Student: The target is head decoration protein: MAYGEGADPRNATLKDSEVIRGLGRLLVNDGVTNTLETTDATNICIGVSAGESSRDADHDFETSGATVAYYPLGGVLMVQSATSKTYTTGCLVYVGADGLATATAGSNKVLGIYVGEGQATGSALLATANSSTLTEGELIPVMTAGAATA

The starting minibinder is: SFFEEFANPEVLVRFMQAILKYIREVKEEGGKERLSEEEMREVVRRAARELGLEDRNPAYVEFFIRLFLVVMRRGQDVEEFVRNFMENIMKANQ

Backbone model:
Amino acid sequence: MAYGEGADPRNATLKDSEVIRGLGRLLVNDGVTNTLETTDATNICIGVSAGESSRDADHDFETSGATVAYYPLGGVLMVQSATSKTYTTGCLVYVGADGLATATAGSNKVLGIYVGEGQATGSALLATANSSTLTEGELIPVMTAGAATA
Amino acid sequence: SFFEEFANPEVLVRFMQAILKYIREVKEEGGKERLSEEEMREVVRRAARELGLEDRNPAYVEFFIRLFLVVMRRGQDVEEFVRNFMENIMKANQ
């Protein structure tokens, strides 16, 4: 299935200490830099990571001035989800904490609509900065609109 | 903007209901079970015009055109998808 449908990936510089370990993490802009801190109402989701963030010459993740490729919002994107969230075809998908999608509305902004078949339980590729521990997760297909303007 | 219309579940439901109506009309006129992509685009645009959405929020309309084309290309039943979507909107606004 296609991801980043319609747009080539772009590069973003991450807020210090942010590390992205794989495809599908939501990025927001806080007016200054790009971060995974998605719960602030002024942050605008700009897209979804297309892979890992940059590494240094020793193959460790950079924690200052790191960069990541990302697909801008628009079309179907494959997105990492918070654990234990359930998606059914046609449900709304929201921007959750830590750059993860969620099925929980609350005060979260809409990311898009789940276009997978049947029901999926989302999970995440989780890791702490400079950690080798990863939890492999299922990506969910979300039909996204272009970046919101205020 | 796109988010203004998503914040109003009544608008979403009315739009989806109009879409279902026009899907039925096209199927009856053509004696068929499935719409072409061109027919689906026209259905969405007719529904949007009925509700005044095409002029007021064209990005909203374009989003749903793209959505339903994705649904069709994935082999899903568009009418069932629309019904599921309405149900999920109503649940999310409890």
């Amino acid at each position: 299935m296609a991801y980043g449908e319609g747009a080539d990936p772009r590069n973003a510089t991450l807020k210090d200490s942010e590390v992205i370990r794989g495809l599908g993490r939501l990025l927001v802009n806080d007016g200054v830099t790009n971060t995974l801190e998605t719960t602030d109402a002024t942050n605008i989701c700009i897209g979804v990571s297309a892979g890992e963030s940059s590494r240094d010459a020793d193959h460790d993740f950079e924690t200052s001035g790191a960069t990541v490729a990302y697909y801008p919002l628009g079309g179907v994107l494959m997105v990492q989800s918070a654990t234990s969230k359930t998606y059914t075809t046609g449900c709304l998908v929201y921007v959750g904490a830590d750059g993860l999608a969620t099925a929980t509305a609350g005060s979260n902004k809409v990311l898009g609509i789940y276009v997978g078949e049947g029901q999926a339980t989302g999970s995440a590729l989780l890791a702490t900065a400079n950690s080798s521990t990863l939890t492999e997760g299922e990506l969910i297909p979300v039909m996204t609109a272009g970046a919101a303007t205020a | 903007s796109f988010f203004e219309e998503f914040a109003n579940p009544e608008v979403l439901v009315r739009f989806m209901q109009a879409i279902l109506k026009y899907i039925r009309e096209v199927k009856e006129e053509g004696g068929k079970e499935r719409l072409s992509e061109e027919e689906m685009r026209e259905v969405v645009r007719r529904a949007a015009r009925e509700l005044g959405l095409e002029d007021r929020n064209p990005a909203y309309v374009e989003f749903f055109i793209r959505l339903f084309l994705v649904v069709m290309r994935r082999g899903q039943d568009v009418e069932e998808f629309v019904r599921n979507f309405m149900e999920n909107i109503m649940k999310a606004n409890q």

Tutor: Every structure and binding outcome we discuss is computed rather than measured.

Student: In the first trial, how does R74L+Q76N alter the binder's predicted recognition of the target?

Tutor: Recognition worsens greatly. In the starting design, our baseline, binder R74 in helix 4 and Q76 in the following loop both hydrogen-bond to the backbone of target V115. Leucine's side chain cannot do that, and asparagine may not reach. The variant has no reliable pose, so either change could be responsible.

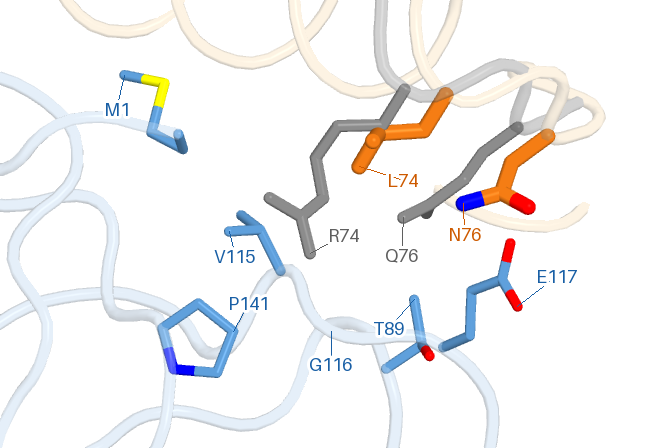
R74L+Q76N near target V115, E117 and P141, with old side chains gray, new ones orange and target residues blue. These views use one predicted model apiece and draw its polar contacts as dashes; the text follows the consensus of the predictions, so the two can differ.

Student: Suppose V70Y+N88S were present. Would the binder be predicted to bind more poorly?

Tutor: No, better, and this becomes the baseline. In helix 4, Y70 keeps valine's contacts with target V76 and V115 and also reaches M143, plausibly covering more hydrophobic surface. In helix 5, S88 hydrogen-bonds to the backbone of target L92, whereas asparagine bonded to G90. Binder R74 also trades target V115 for a salt bridge with E117. Neither change can be credited alone.

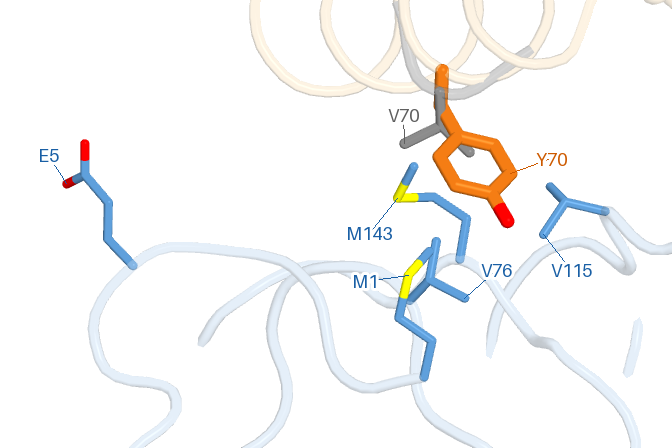
V70Y beside target V76, V115 and M143.

Student: Hypothetically, would L67F+F81E make modelled binding worse or better?

Tutor: Much worse. Binder L67 in helix 4 rests on target M143, and F81 in helix 5 lies against target T89, G90, I113 and V115. No dependable pose emerges for the variant. Phenylalanine may crowd position 67, or glutamate may bring a charge onto a largely nonpolar patch.

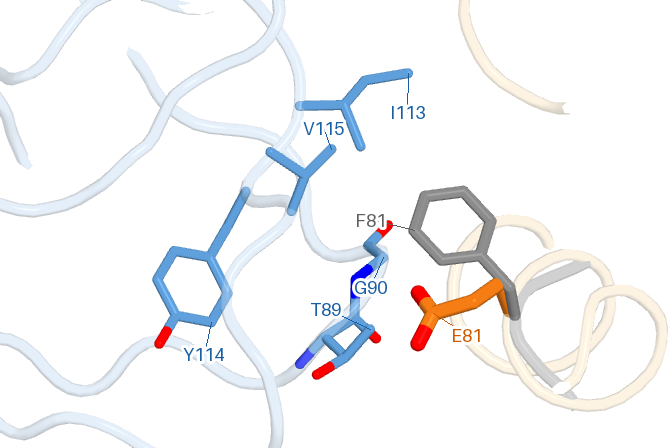
F81E near target T89, G90, I113 and V115, with the variant laid onto the earlier design's pose.

Student: Say whether N84Q hurts or helps predicted binding.

Tutor: It hurts. Binder N84 in helix 5 hydrogen-bonds to the backbone of target T89. Glutamine touches T89 without that bond, and binder F81 loses contact with target I113. The extra methylene probably puts the amide out of position.

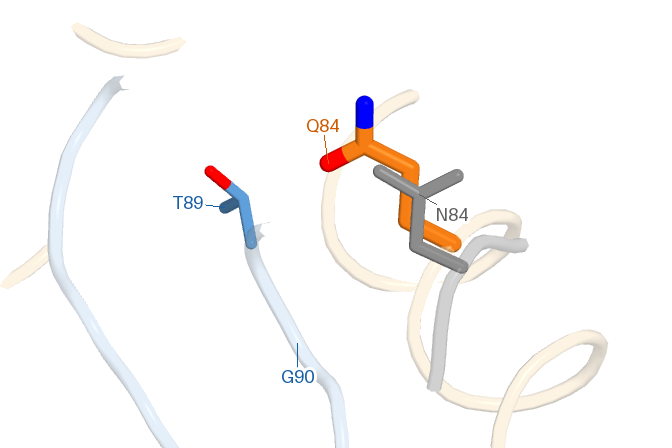
N84Q beside target T89 and G90.

Student: Weaker or stronger in the predictions: the binder with F63M+F85W?

Tutor: Far weaker. Binder F63 in helix 4 covers target I113, M143, T144 and A145, while F85 in helix 5 meets target L92 and I113. Flexible methionine may fill that space poorly, or tryptophan may be too bulky. The variant's placement is too uncertain to tell.

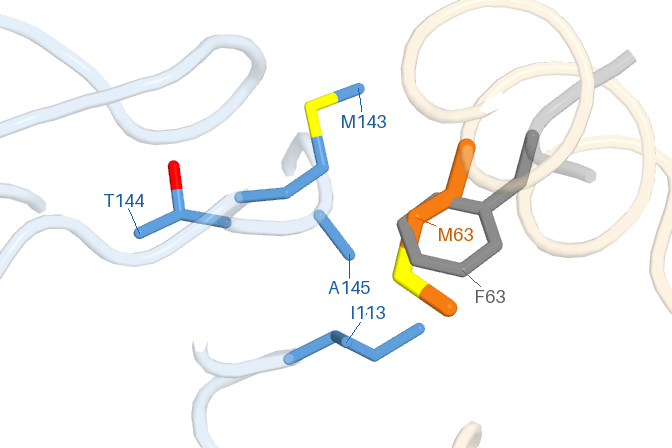
F63M near target I113, M143, T144 and A145.

Student: How does F81V alter modelled recognition?

Tutor: Recognition improves, and we carry F81V forward. Valine keeps target T89 but gives up G90, I113 and V115, while binder L67 now reaches target I113. A smaller nonpolar residue may let the helices settle more comfortably. The ring is evidently dispensable, so its loss alone is unlikely to explain the L67F+F81E result.

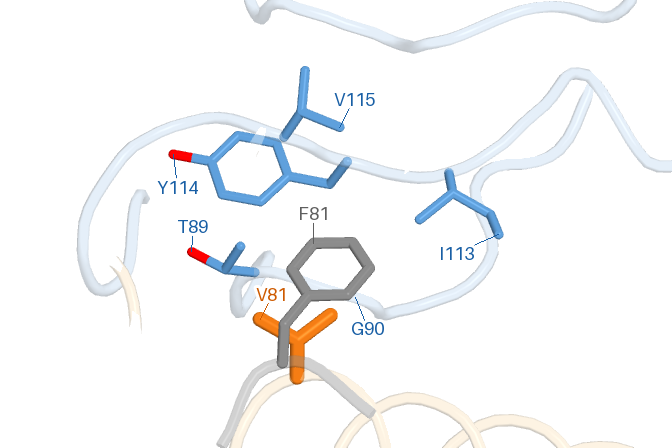
F81V near target T89, G90, I113 and V115.

Student: Suppose F2I+V11L were present. Would you expect a poorer binder?

Tutor: No, about as good as before, so the baseline stays. In helix 1, isoleucine touches target A145 just as binder F2 does, suggesting that this small contact needs no ring. Binder position 11, in helix 2, has no lasting target contact with either side chain.

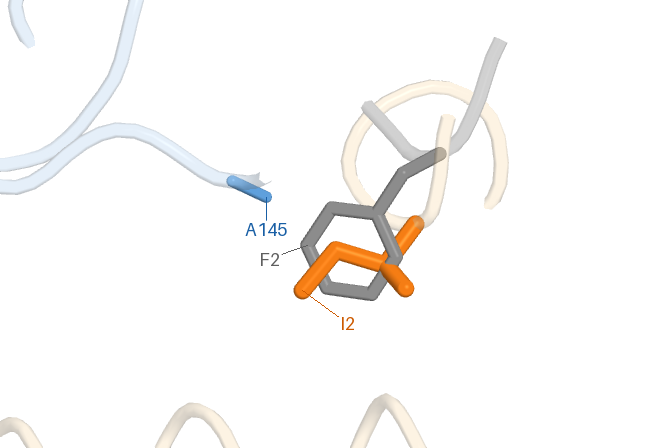
F2I beside target A145.

Student: Would E4N+L69D make computed binding worse or better?

Tutor: Neither, and it is not kept. Binder E4 in helix 1 forms a salt bridge with target K109. Asparagine instead rests against K109 and V110 and hydrogen-bonds to the V110 backbone, while binder F3 gains target I113. These exchanges may balance out. Binder position 69, in helix 4, makes no consistent target contact before or after.

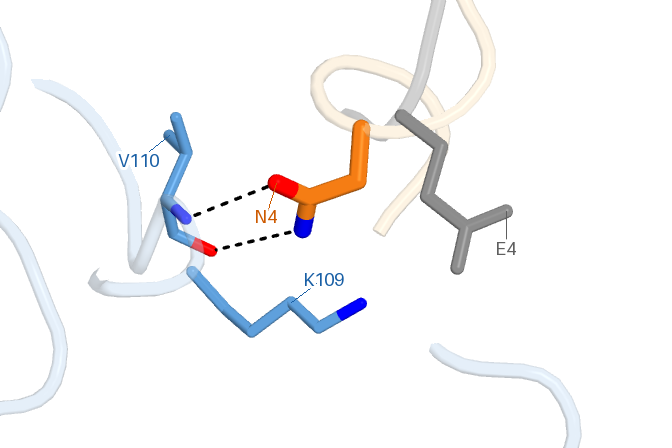
E4N beside target K109 and V110.

Student: Say whether N84Q hurts or helps predicted binding now that the baseline has V81.

Tutor: It hurts here too. Glutamine again loses the bond to the backbone of target T89, this time lying against G90. Binder Q76 gains a hydrogen bond to the backbone of target G116, apparently without compensating. The repeat suggests that asparagine's length matters.

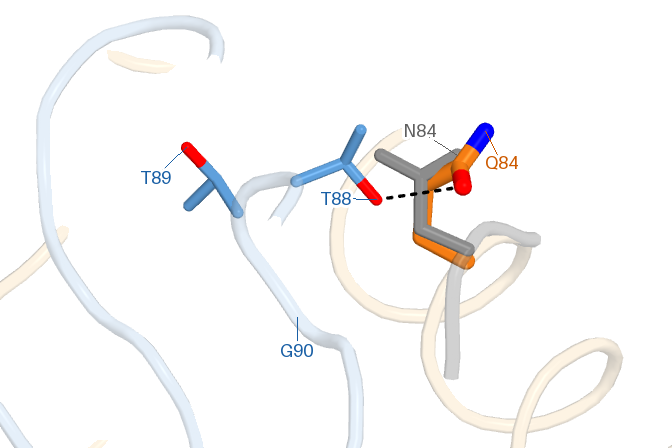
N84Q near target T88, T89 and G90.

Student: Weaker or stronger, as modelled: the binder with F6M?

Tutor: Neither, so we keep F6. This helix 1 residue only grazes target V110, and methionine makes no persistent contact. There seems to be little to lose here.

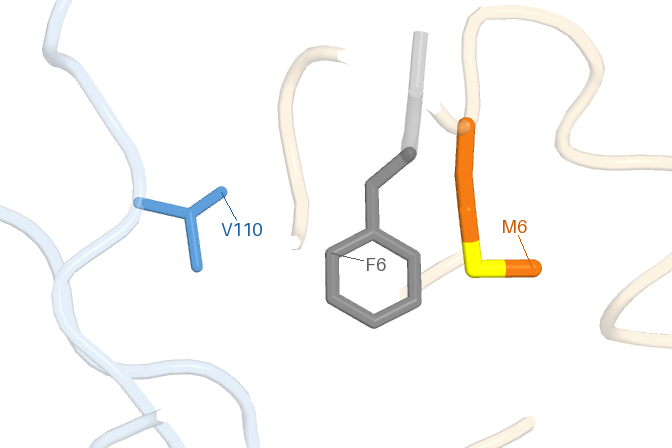
F6M near target V110.

Student: How does F3Y+N84Y alter predicted recognition?

Tutor: Recognition worsens sharply. Binder F3 in helix 1 sits on target V110, G112 and A145, where an added hydroxyl might be hard to accommodate. Tyrosine at 84 replaces the small amide that bonds to target T89 with a bulky ring. Without a trustworthy pose, both explanations remain inferences.

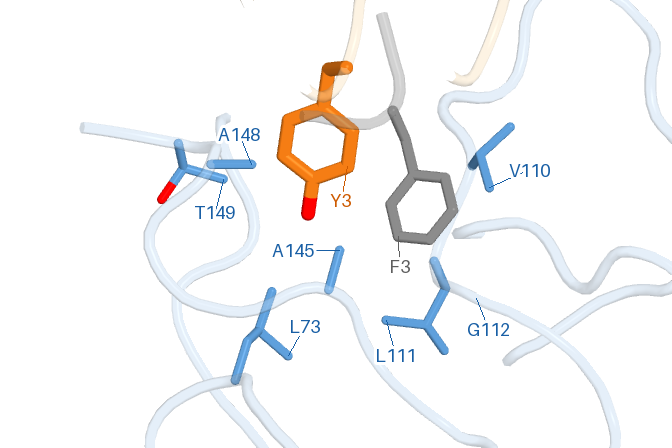
F3Y near target V110, G112 and A145.

Student: Suppose F2L+F63H were present. Would predicted binding be poorer?

Tutor: Yes, poorer. Binder L2 no longer holds target A145, and H63 keeps target M143 and A145 but loses I113. Binder F85 picks up target G90. Histidine's smaller, more polar ring may suit this hydrophobic patch less well, though the lost contact at position 2 could also matter.

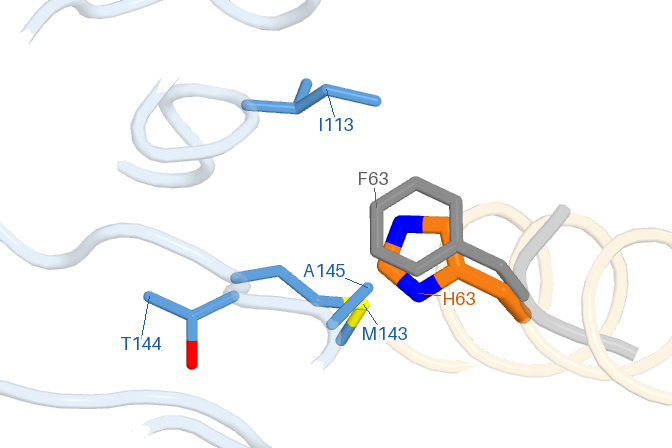
F63H near target I113, M143 and A145.

Student: Hypothetically, would Q76F+V82A make modelled binding worse or better?

Tutor: Better, and both changes enter the baseline. Binder Q76 touches only target E117, whereas phenylalanine spreads from the loop across T89, G116 and E117. Binder position 82, in helix 5, has no stable target contact either way. The broad ring is a plausible source of the gain, but V82A could act through the binder's own packing.

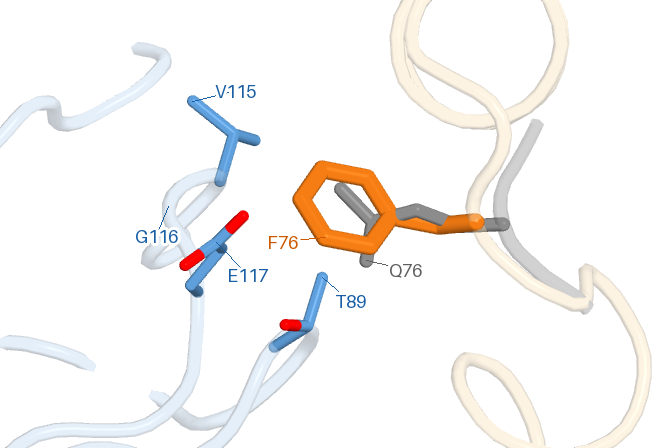
Q76F beside target T89, G116 and E117.

Student: Say whether F3L hurts or helps computed binding.

Tutor: Neither, and F3 stays. Phenylalanine lies on target V110 and G112, while leucine meets target L92 instead. One nonpolar contact seems able to substitute for another.

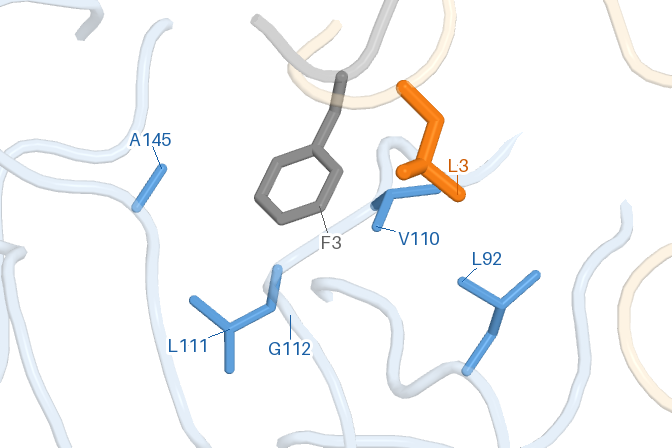
F3L near target L92, V110 and G112.

Student: Weaker or stronger, by prediction: the binder with F63T+N84S?

Tutor: Much weaker. Threonine is probably too small and polar to replace binder F63 over target I113, M143 and A145. Serine may be too short to copy binder N84, which touches target T88 and bonds to the T89 backbone. The variant finds no convincing pose, and the two effects cannot be separated.

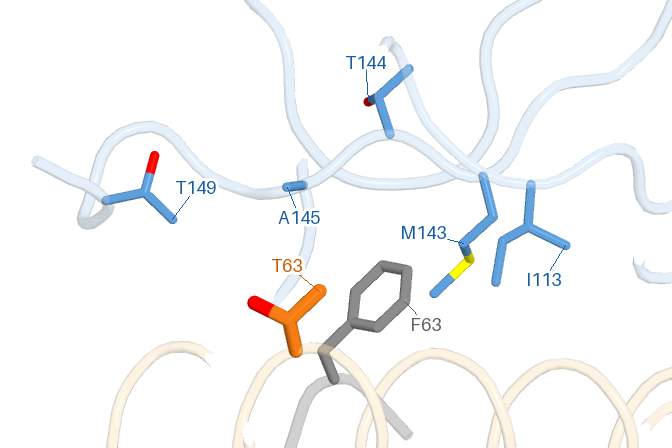
F63T near target I113, M143 and A145.

Student: Which design comes out best overall?

Tutor: The one carrying V70Y+Q76F+F81V+V82A+N88S, which has a confidently modelled interface and is predicted to bind far better than the start: SFFEEFANPEVLVRFMQAILKYIREVKEEGGKERLSEEEMREVVRRAARELGLEDRNPAYVEFFIRLFLYVMRRGFDVEEVARNFMESIMKANQ

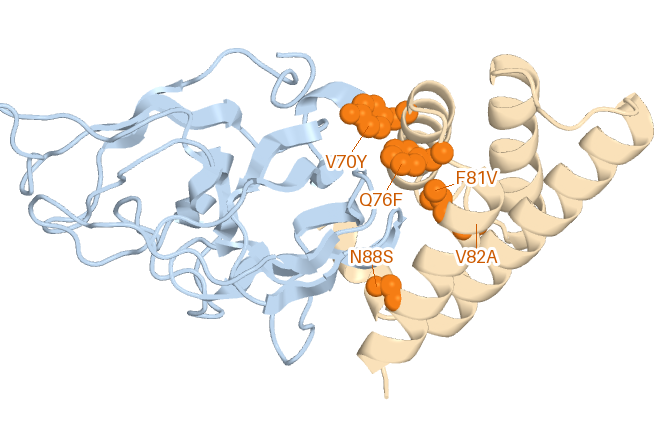
The whole final complex, with the target pale blue, the binder pale orange and side chains that differ from the start as orange spheres.

Student: What does this target want from a binder?

Tutor: The predictions favor hydrophobic cover for its strands. Binder F63, L67, Y70, V71, F85 and I89 together cover target V76, L92, I113, V115, M143 and A145. Beside that patch, they favor an aromatic ring at binder position 76 and a small nonpolar residue at 81. They also favor short polar side chains that reach the target's backbone: binder N84 to target T89, and binder S88 to target L92. Y70, F76 and S88 each arrive with another change, so their individual value is less certain.

Helix 1 is more forgiving, with nonpolar alternatives tolerated at binder positions 2, 3 and 6. The clearest thing to avoid is lengthening N84 to glutamine. Paired changes also argue for caution about replacing F63, enlarging L67 or F85, putting a charge at 81, or combining R74L with Q76N.